# Editing a minibinder against bacterial uracil-DNA glycosylase

Target sequence: MPSQPQVPAPTAPVNCWQCRHFATSWDPALPYSCKLLGFKTRMLPSMQVMQIDGRPCQGFAPKTALPKGG

Starting binder sequence: GPSPNEVMLRILLRQKRRVKREARRSGDPRKGARVARKTKRNMKKIRRIFKKHGLSEEEFEDFKDNLNDLLDEFIDLVDNGDYKKIEKILKN

The site on uracil-DNA glycosylase included two tryptophans: W17, in a helix beside Q18, and W26, in a loop following the strand that carries F22 and T24. The 92-residue binder faced this surface mainly through helices 1 and 4.

All structures and effects were computed, and none was measured in an experiment. Each candidate was made from the best design so far, called the reference, and compared with it. Edited positions always refer to the binder.

## Candidate 1

The edits were L to D at position 12 and L to V at position 71. L12 had rested on target W17 and T24, while L71 had no stable target contact. Predicted affinity was much lower, and the binder could not be placed reliably. Burying a carboxylate beside a tryptophan was a likely cost.

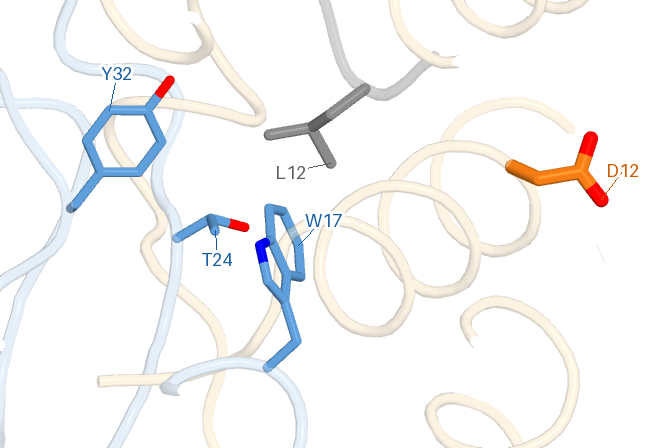
L to D at position 12, overlaid on the reference pose near target W17, T24 and Y32, with the old side chain gray, the new orange and target residues blue. Throughout, dashed lines are the polar contacts of just the one model drawn; the text counts only contacts that most of the models share.

## Candidate 2

This candidate combined L to V at position 9 with E to W at position 58. L9 had contacted target W17 and Y32, and E58 had grazed Q18. Predicted affinity was essentially unchanged. W58 lay against target Q18 and L66, but the shorter V9 hardly reached its partners and binder D62 lost its hydrogen bond. Gains and losses may have cancelled, and neither edit was kept.

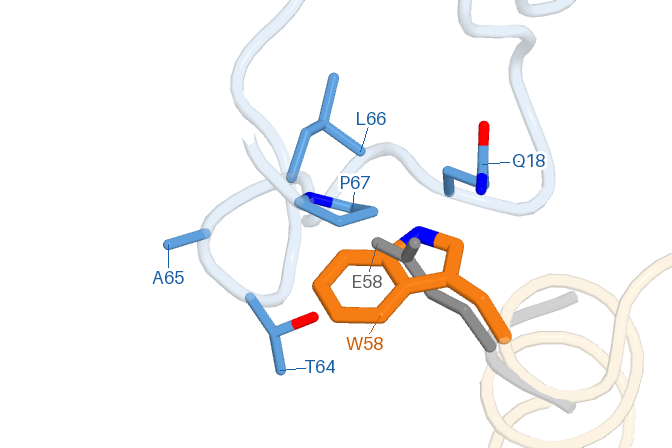
E to W at position 58, with target Q18 and L66.

## Candidate 3

The edits were N to D at position 5, D to N at position 62 and K to E at position 64. N5 and D62 had hydrogen-bonded to target W17 and Q18, respectively; K64 had no lasting contact. Predicted affinity stayed level, and the reference was retained. Both bonds disappeared, but N62 lay against both target residues, perhaps compensating.

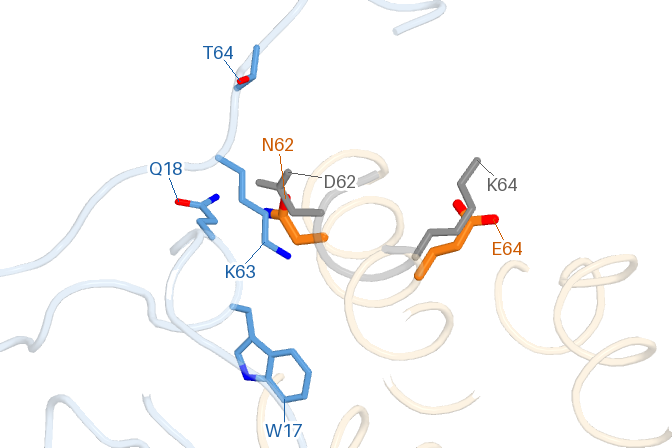
D to N at position 62 and K to E at position 64, with target W17 and Q18.

## Candidate 4

N to R at position 5 and D to E at position 62 replaced the same hydrogen-bonding partners of target W17 and Q18. The pair was expected to hurt binding. No dependable complex emerged; the longer side chains may have fitted the spacing poorly.

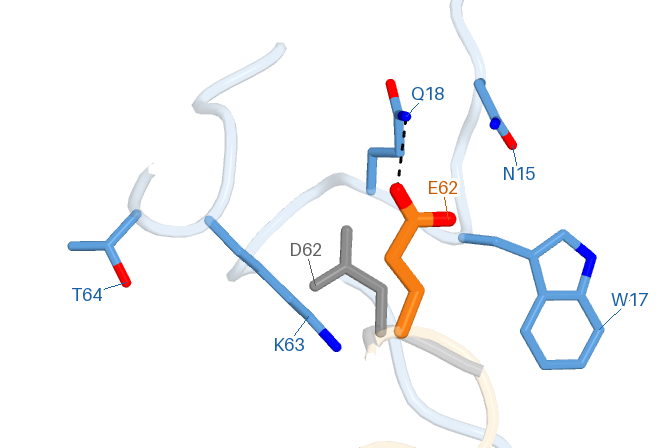
D to E at position 62, with target W17, Q18 and K63.

## Candidate 5

D to W at position 62 accompanied N to W at position 66. D62 had bonded to target Q18, and N66 to target K63 and the W17 backbone. Predicted affinity was lower, with the binding geometry uncertain. Two bulky rings probably could not reproduce those polar links.

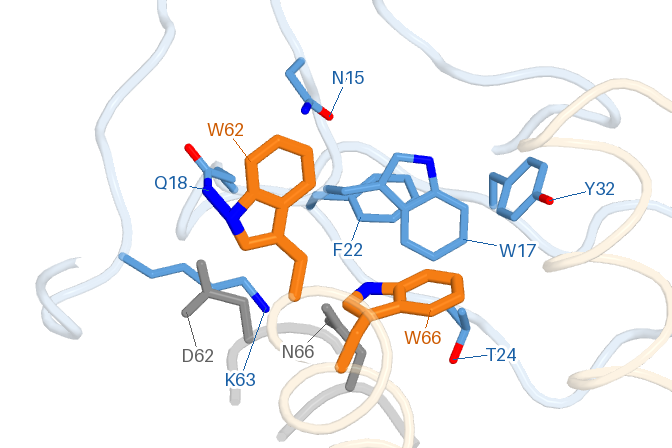
D to W at position 62 and N to W at position 66, with target W17, Q18 and K63.

## Candidate 6

The edits were N to Y at position 5, K to E at position 16 and N to W at position 66. N5 had hydrogen-bonded to target W17, K16 to the target S25 backbone, and N66 to target W17 and K63. Predicted affinity was far lower. No reliable arrangement was found, possibly because several polar anchors were replaced at once.

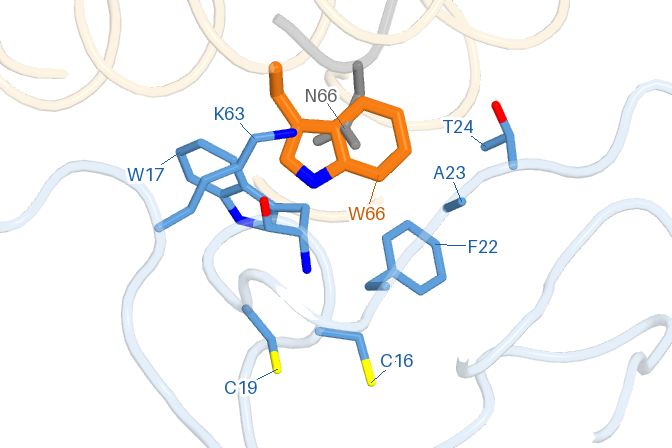
N to W at position 66, with target W17, F22 and K63.

## Candidate 7

P to K at position 4 came with E to D at position 59. P4 had no consistent contact, and E59 only brushed target N15 and Q18. Predicted affinity was about the same, so neither edit was adopted. Neither new residue engaged the target, suggesting that both positions were peripheral.

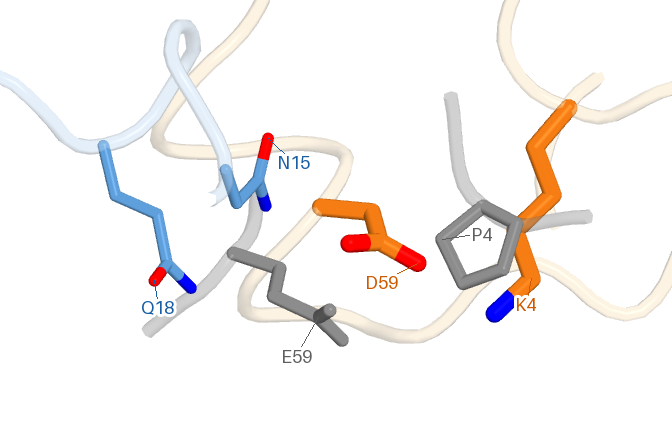
P to K at position 4 and E to D at position 59, with target N15 and Q18.

## Candidate 8

The edits were L to N at position 71, which had no stable target contact, and F to G at position 74, whose ring had met target W26. They were expected to hurt greatly, and the binder's placement became uncertain. Removing two large nonpolar side chains may have uncovered W26 and destabilized binder helix 4.

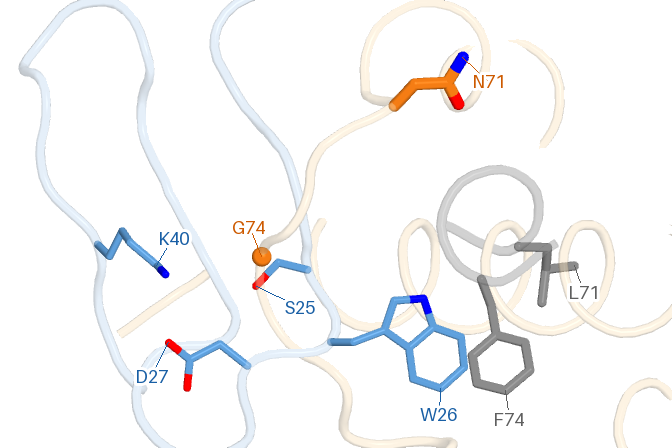
L to N at position 71 and F to G at position 74, overlaid on the reference pose near target S25, W26 and D27.

## Candidate 9

This candidate paired L to F at position 70 with F to T at position 74. L70 had spanned target T24, S25 and W26, and F74 had touched W26. Predicted affinity was lower. Both replacements contacted only W26, and binder E73 and N92 lost their contacts, although binder L9 reached target P31. The fit along the target loop had probably loosened.

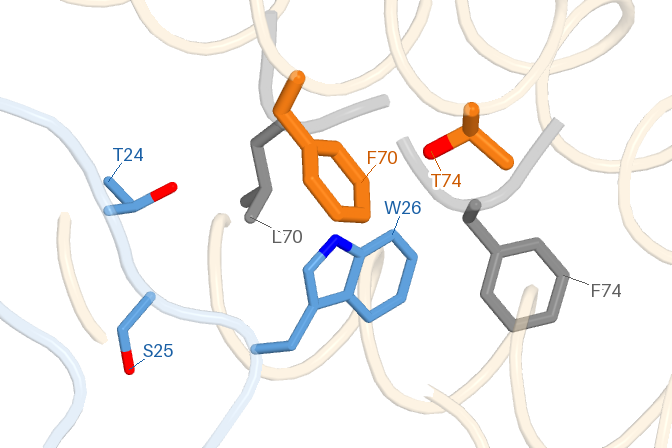
L to F at position 70 and F to T at position 74, with target T24, S25 and W26.

## Candidate 10

M to Q at position 8 and V to I at position 19 altered residues lying against target W17 and W26, respectively. The result was lower predicted affinity. Both contacts persisted, leaving the decline unexplained, though glutamine may be a poorer cover for an indole ring than methionine.

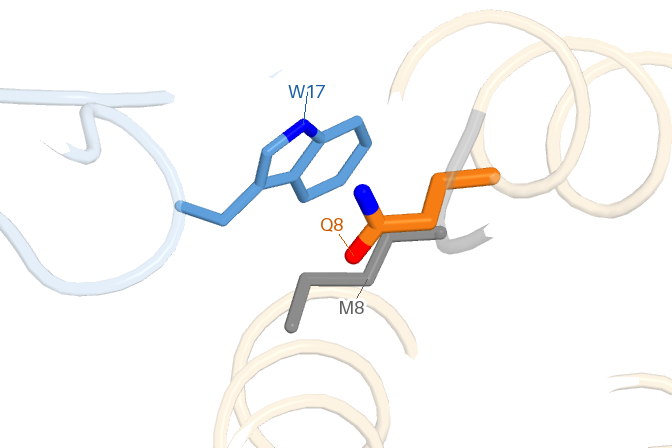
M to Q at position 8, with target W17.

## Candidate 11

The edits were E to H at position 59, D to Q at position 62 and I to L at position 89. E59 had skimmed target N15 and Q18, D62 had bonded to Q18, and I89 had touched target W26. The combination was expected to hurt. Without a trustworthy model of the complex, the cause remained unresolved.

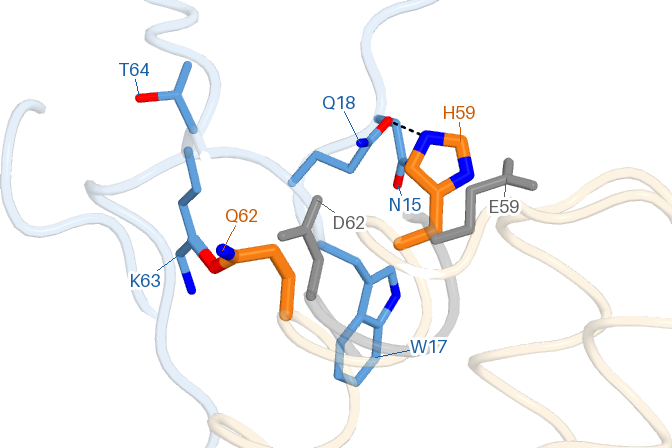
E to H at position 59 and D to Q at position 62, with target N15, W17 and Q18.

## Candidate 12

E to T at position 58 accompanied L to N at position 70. E58 had grazed target Q18, whereas L70 had covered target T24 through W26. Predicted affinity was much lower, and no convincing complex formed in the model. A small polar amide was probably a poor substitute for the leucine.

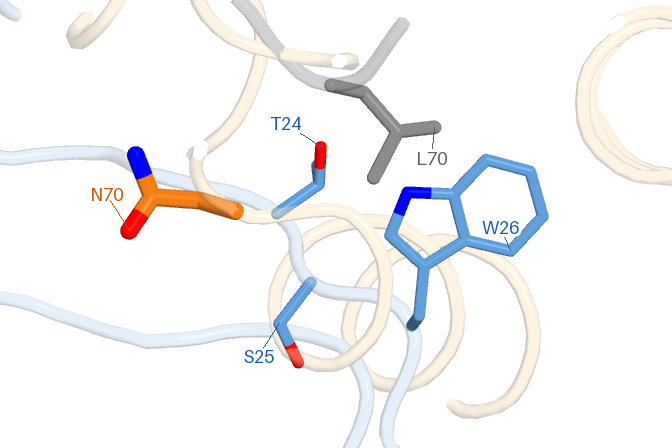
L to N at position 70, overlaid on the reference pose near target T24, S25 and W26.

## Candidate 13

The edits were K to I at position 16, T to I at position 39 and D to N at position 62. K16 had touched target W26 and bonded to the S25 backbone, and D62 had bonded to target Q18. T39, in helix 2, had no regular target contact. Predicted affinity was much higher, and this candidate became the reference.

I16 rested on target W26, and N62 on target W17 and Q18. Binder K20 gained a hydrogen bond to the W26 backbone, and binder L9 and L13 reached target P31 and P28, respectively, while binder N5 and E73 lost contacts. A nonpolar residue at position 16 may have seated helix 1 better against the loop. The position 62 edit had appeared in candidate 3 without a net gain, but no edit was tested alone.

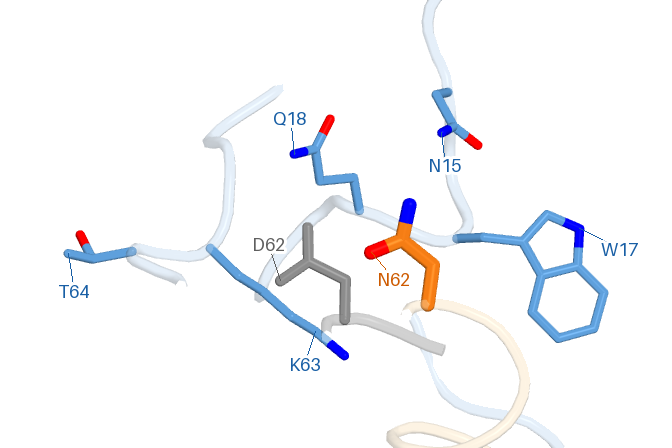
D to N at position 62, with target W17, Q18 and K63.

## Candidate 14

K to W at position 20 was combined with I to L at position 89. Both old residues had contacted target W26, with K20 also bonding to its backbone. Predicted affinity was far lower. The replacements kept those interactions, so the contacts offered no explanation; crowding around W26 was one possibility.

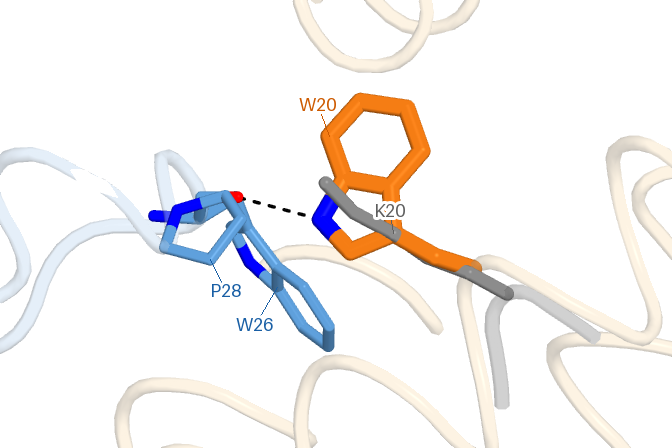
K to W at position 20, with target W26 and P28.

## Candidate 15

The edits were L to I at position 13, which had contacted target P28 and P31, and L to V at position 70, which had spanned target T24 through W26. They were expected to hurt substantially. I13 kept both prolines, but V70 reached only W26, which binder L71 no longer touched. Valine was probably too short, and new contacts, including a salt bridge from binder D69 to target K63, did not compensate.

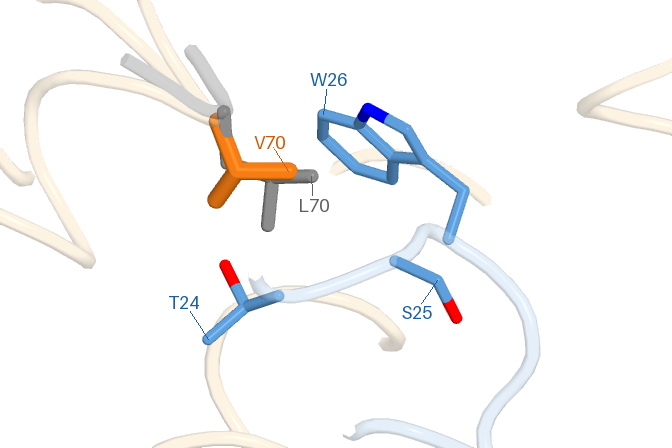
L to V at position 70, with target T24, S25 and W26.

## Candidate 16

N to D at position 5 came with L to Q at position 9. N5 had lightly touched target Y32, L44 and M47, and L9 had lain against target P31 and Y32. Predicted affinity was higher, and both edits passed into the reference.

D5 remained marginal. Q9 preserved the leucine's packing and added hydrogen bonds to target Y32 and the R42 backbone. Its amide, able to donate and accept such bonds, was the likelier source of the gain, although the edits were not separated.

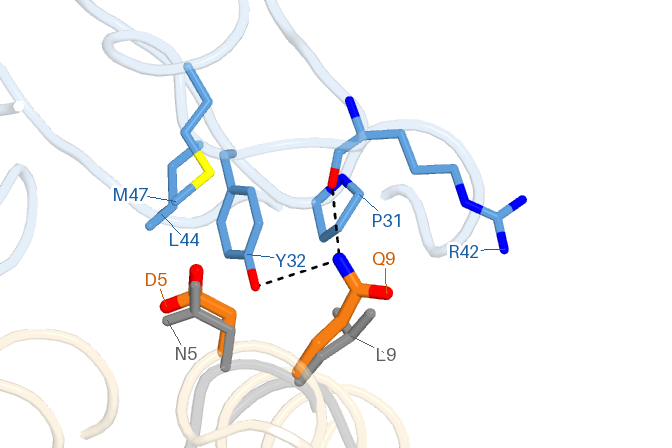
N to D at position 5 and L to Q at position 9, with target P31, Y32, R42 and L44.

## Candidate 17

F to P at position 63 and I to M at position 89 replaced neighbors of target W17 and W26, respectively. Predicted affinity was sharply lower, and the complex could not be modelled with confidence. Proline removed an aromatic ring and, lacking a backbone NH, probably disrupted helix 4.

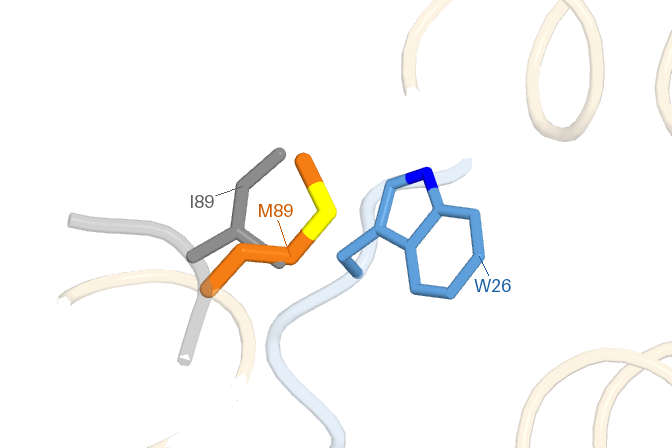
I to M at position 89, with target W26.

## Candidate 18

The edits were D to F at position 5 and Q to W at position 9. D5 had brushed target Y32, L44 and M47, while Q9 had bonded to target Y32 and R42. The pair was expected to hurt severely, and the binding mode was uncertain. The large rings may have crowded the site while sacrificing the amide's bonds.

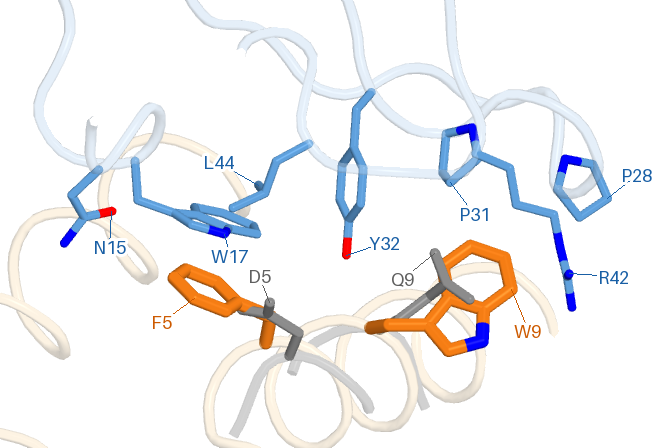
D to F at position 5 and Q to W at position 9, with target P31, Y32, R42 and L44.

## Candidate 19

Q to I at position 9 accompanied L to K at position 13. Q9 had bonded to target Y32 and R42, and L13 had covered target P28 and P31. Predicted affinity was much lower. I9 kept the packing without the hydrogen bonds, K13 touched only P28, and binder L71 lost target W26. Both polar and nonpolar losses plausibly contributed.

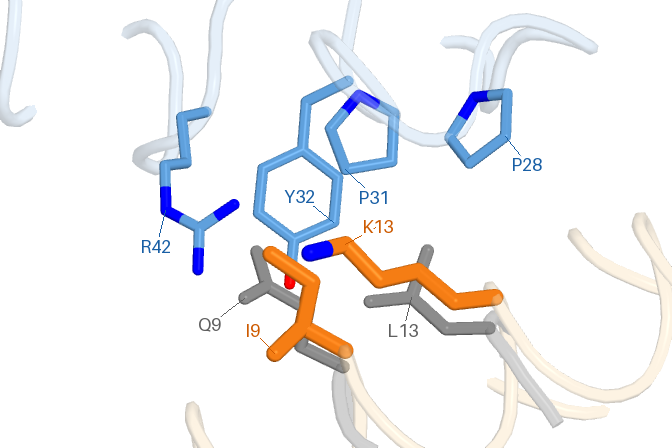
Q to I at position 9 and L to K at position 13, with target P28, P31, Y32 and R42.

## Final design and target preferences

Candidate 16 was the best overall, with much higher predicted affinity than the starting binder. It carried I16, I39 and N62 from candidate 13, together with D5 and Q9.

Final binder sequence: GPSPDEVMQRILLRQIRRVKREARRSGDPRKGARVARKIKRNMKKIRRIFKKHGLSEEEFENFKDNLNDLLDEFIDLVDNGDYKKIEKILKN

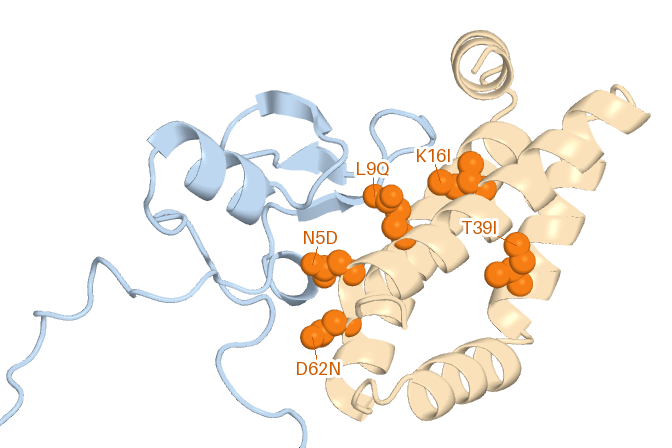
The final complex, with the target pale blue, the binder pale orange and side chains that differ from the start as orange spheres.

The predictions favored largely nonpolar cover for both target tryptophans. Binder M8 and F63 met W17, while binder I16, V19, L70, L71, F74 and I89 surrounded W26. Leucine appeared to suit position 70 because it also reached target T24 and S25, and binder L13 covered the nearby target prolines.

Polar side chains were favored where they had partners: binder Q9 with target Y32 and the R42 backbone, binder K20 with the target W26 backbone, and binder N66 with target K63 and the W17 backbone. Position 62 accommodated a compact D or N.

The predictions disfavored candidates with larger residues at positions 62 or 66, tryptophan at 9 or 20, charge at 12 or 13, small or polar residues at 70 or 74, or proline within helix 4. Because every candidate combined edits, these preferences for single positions remain inferences.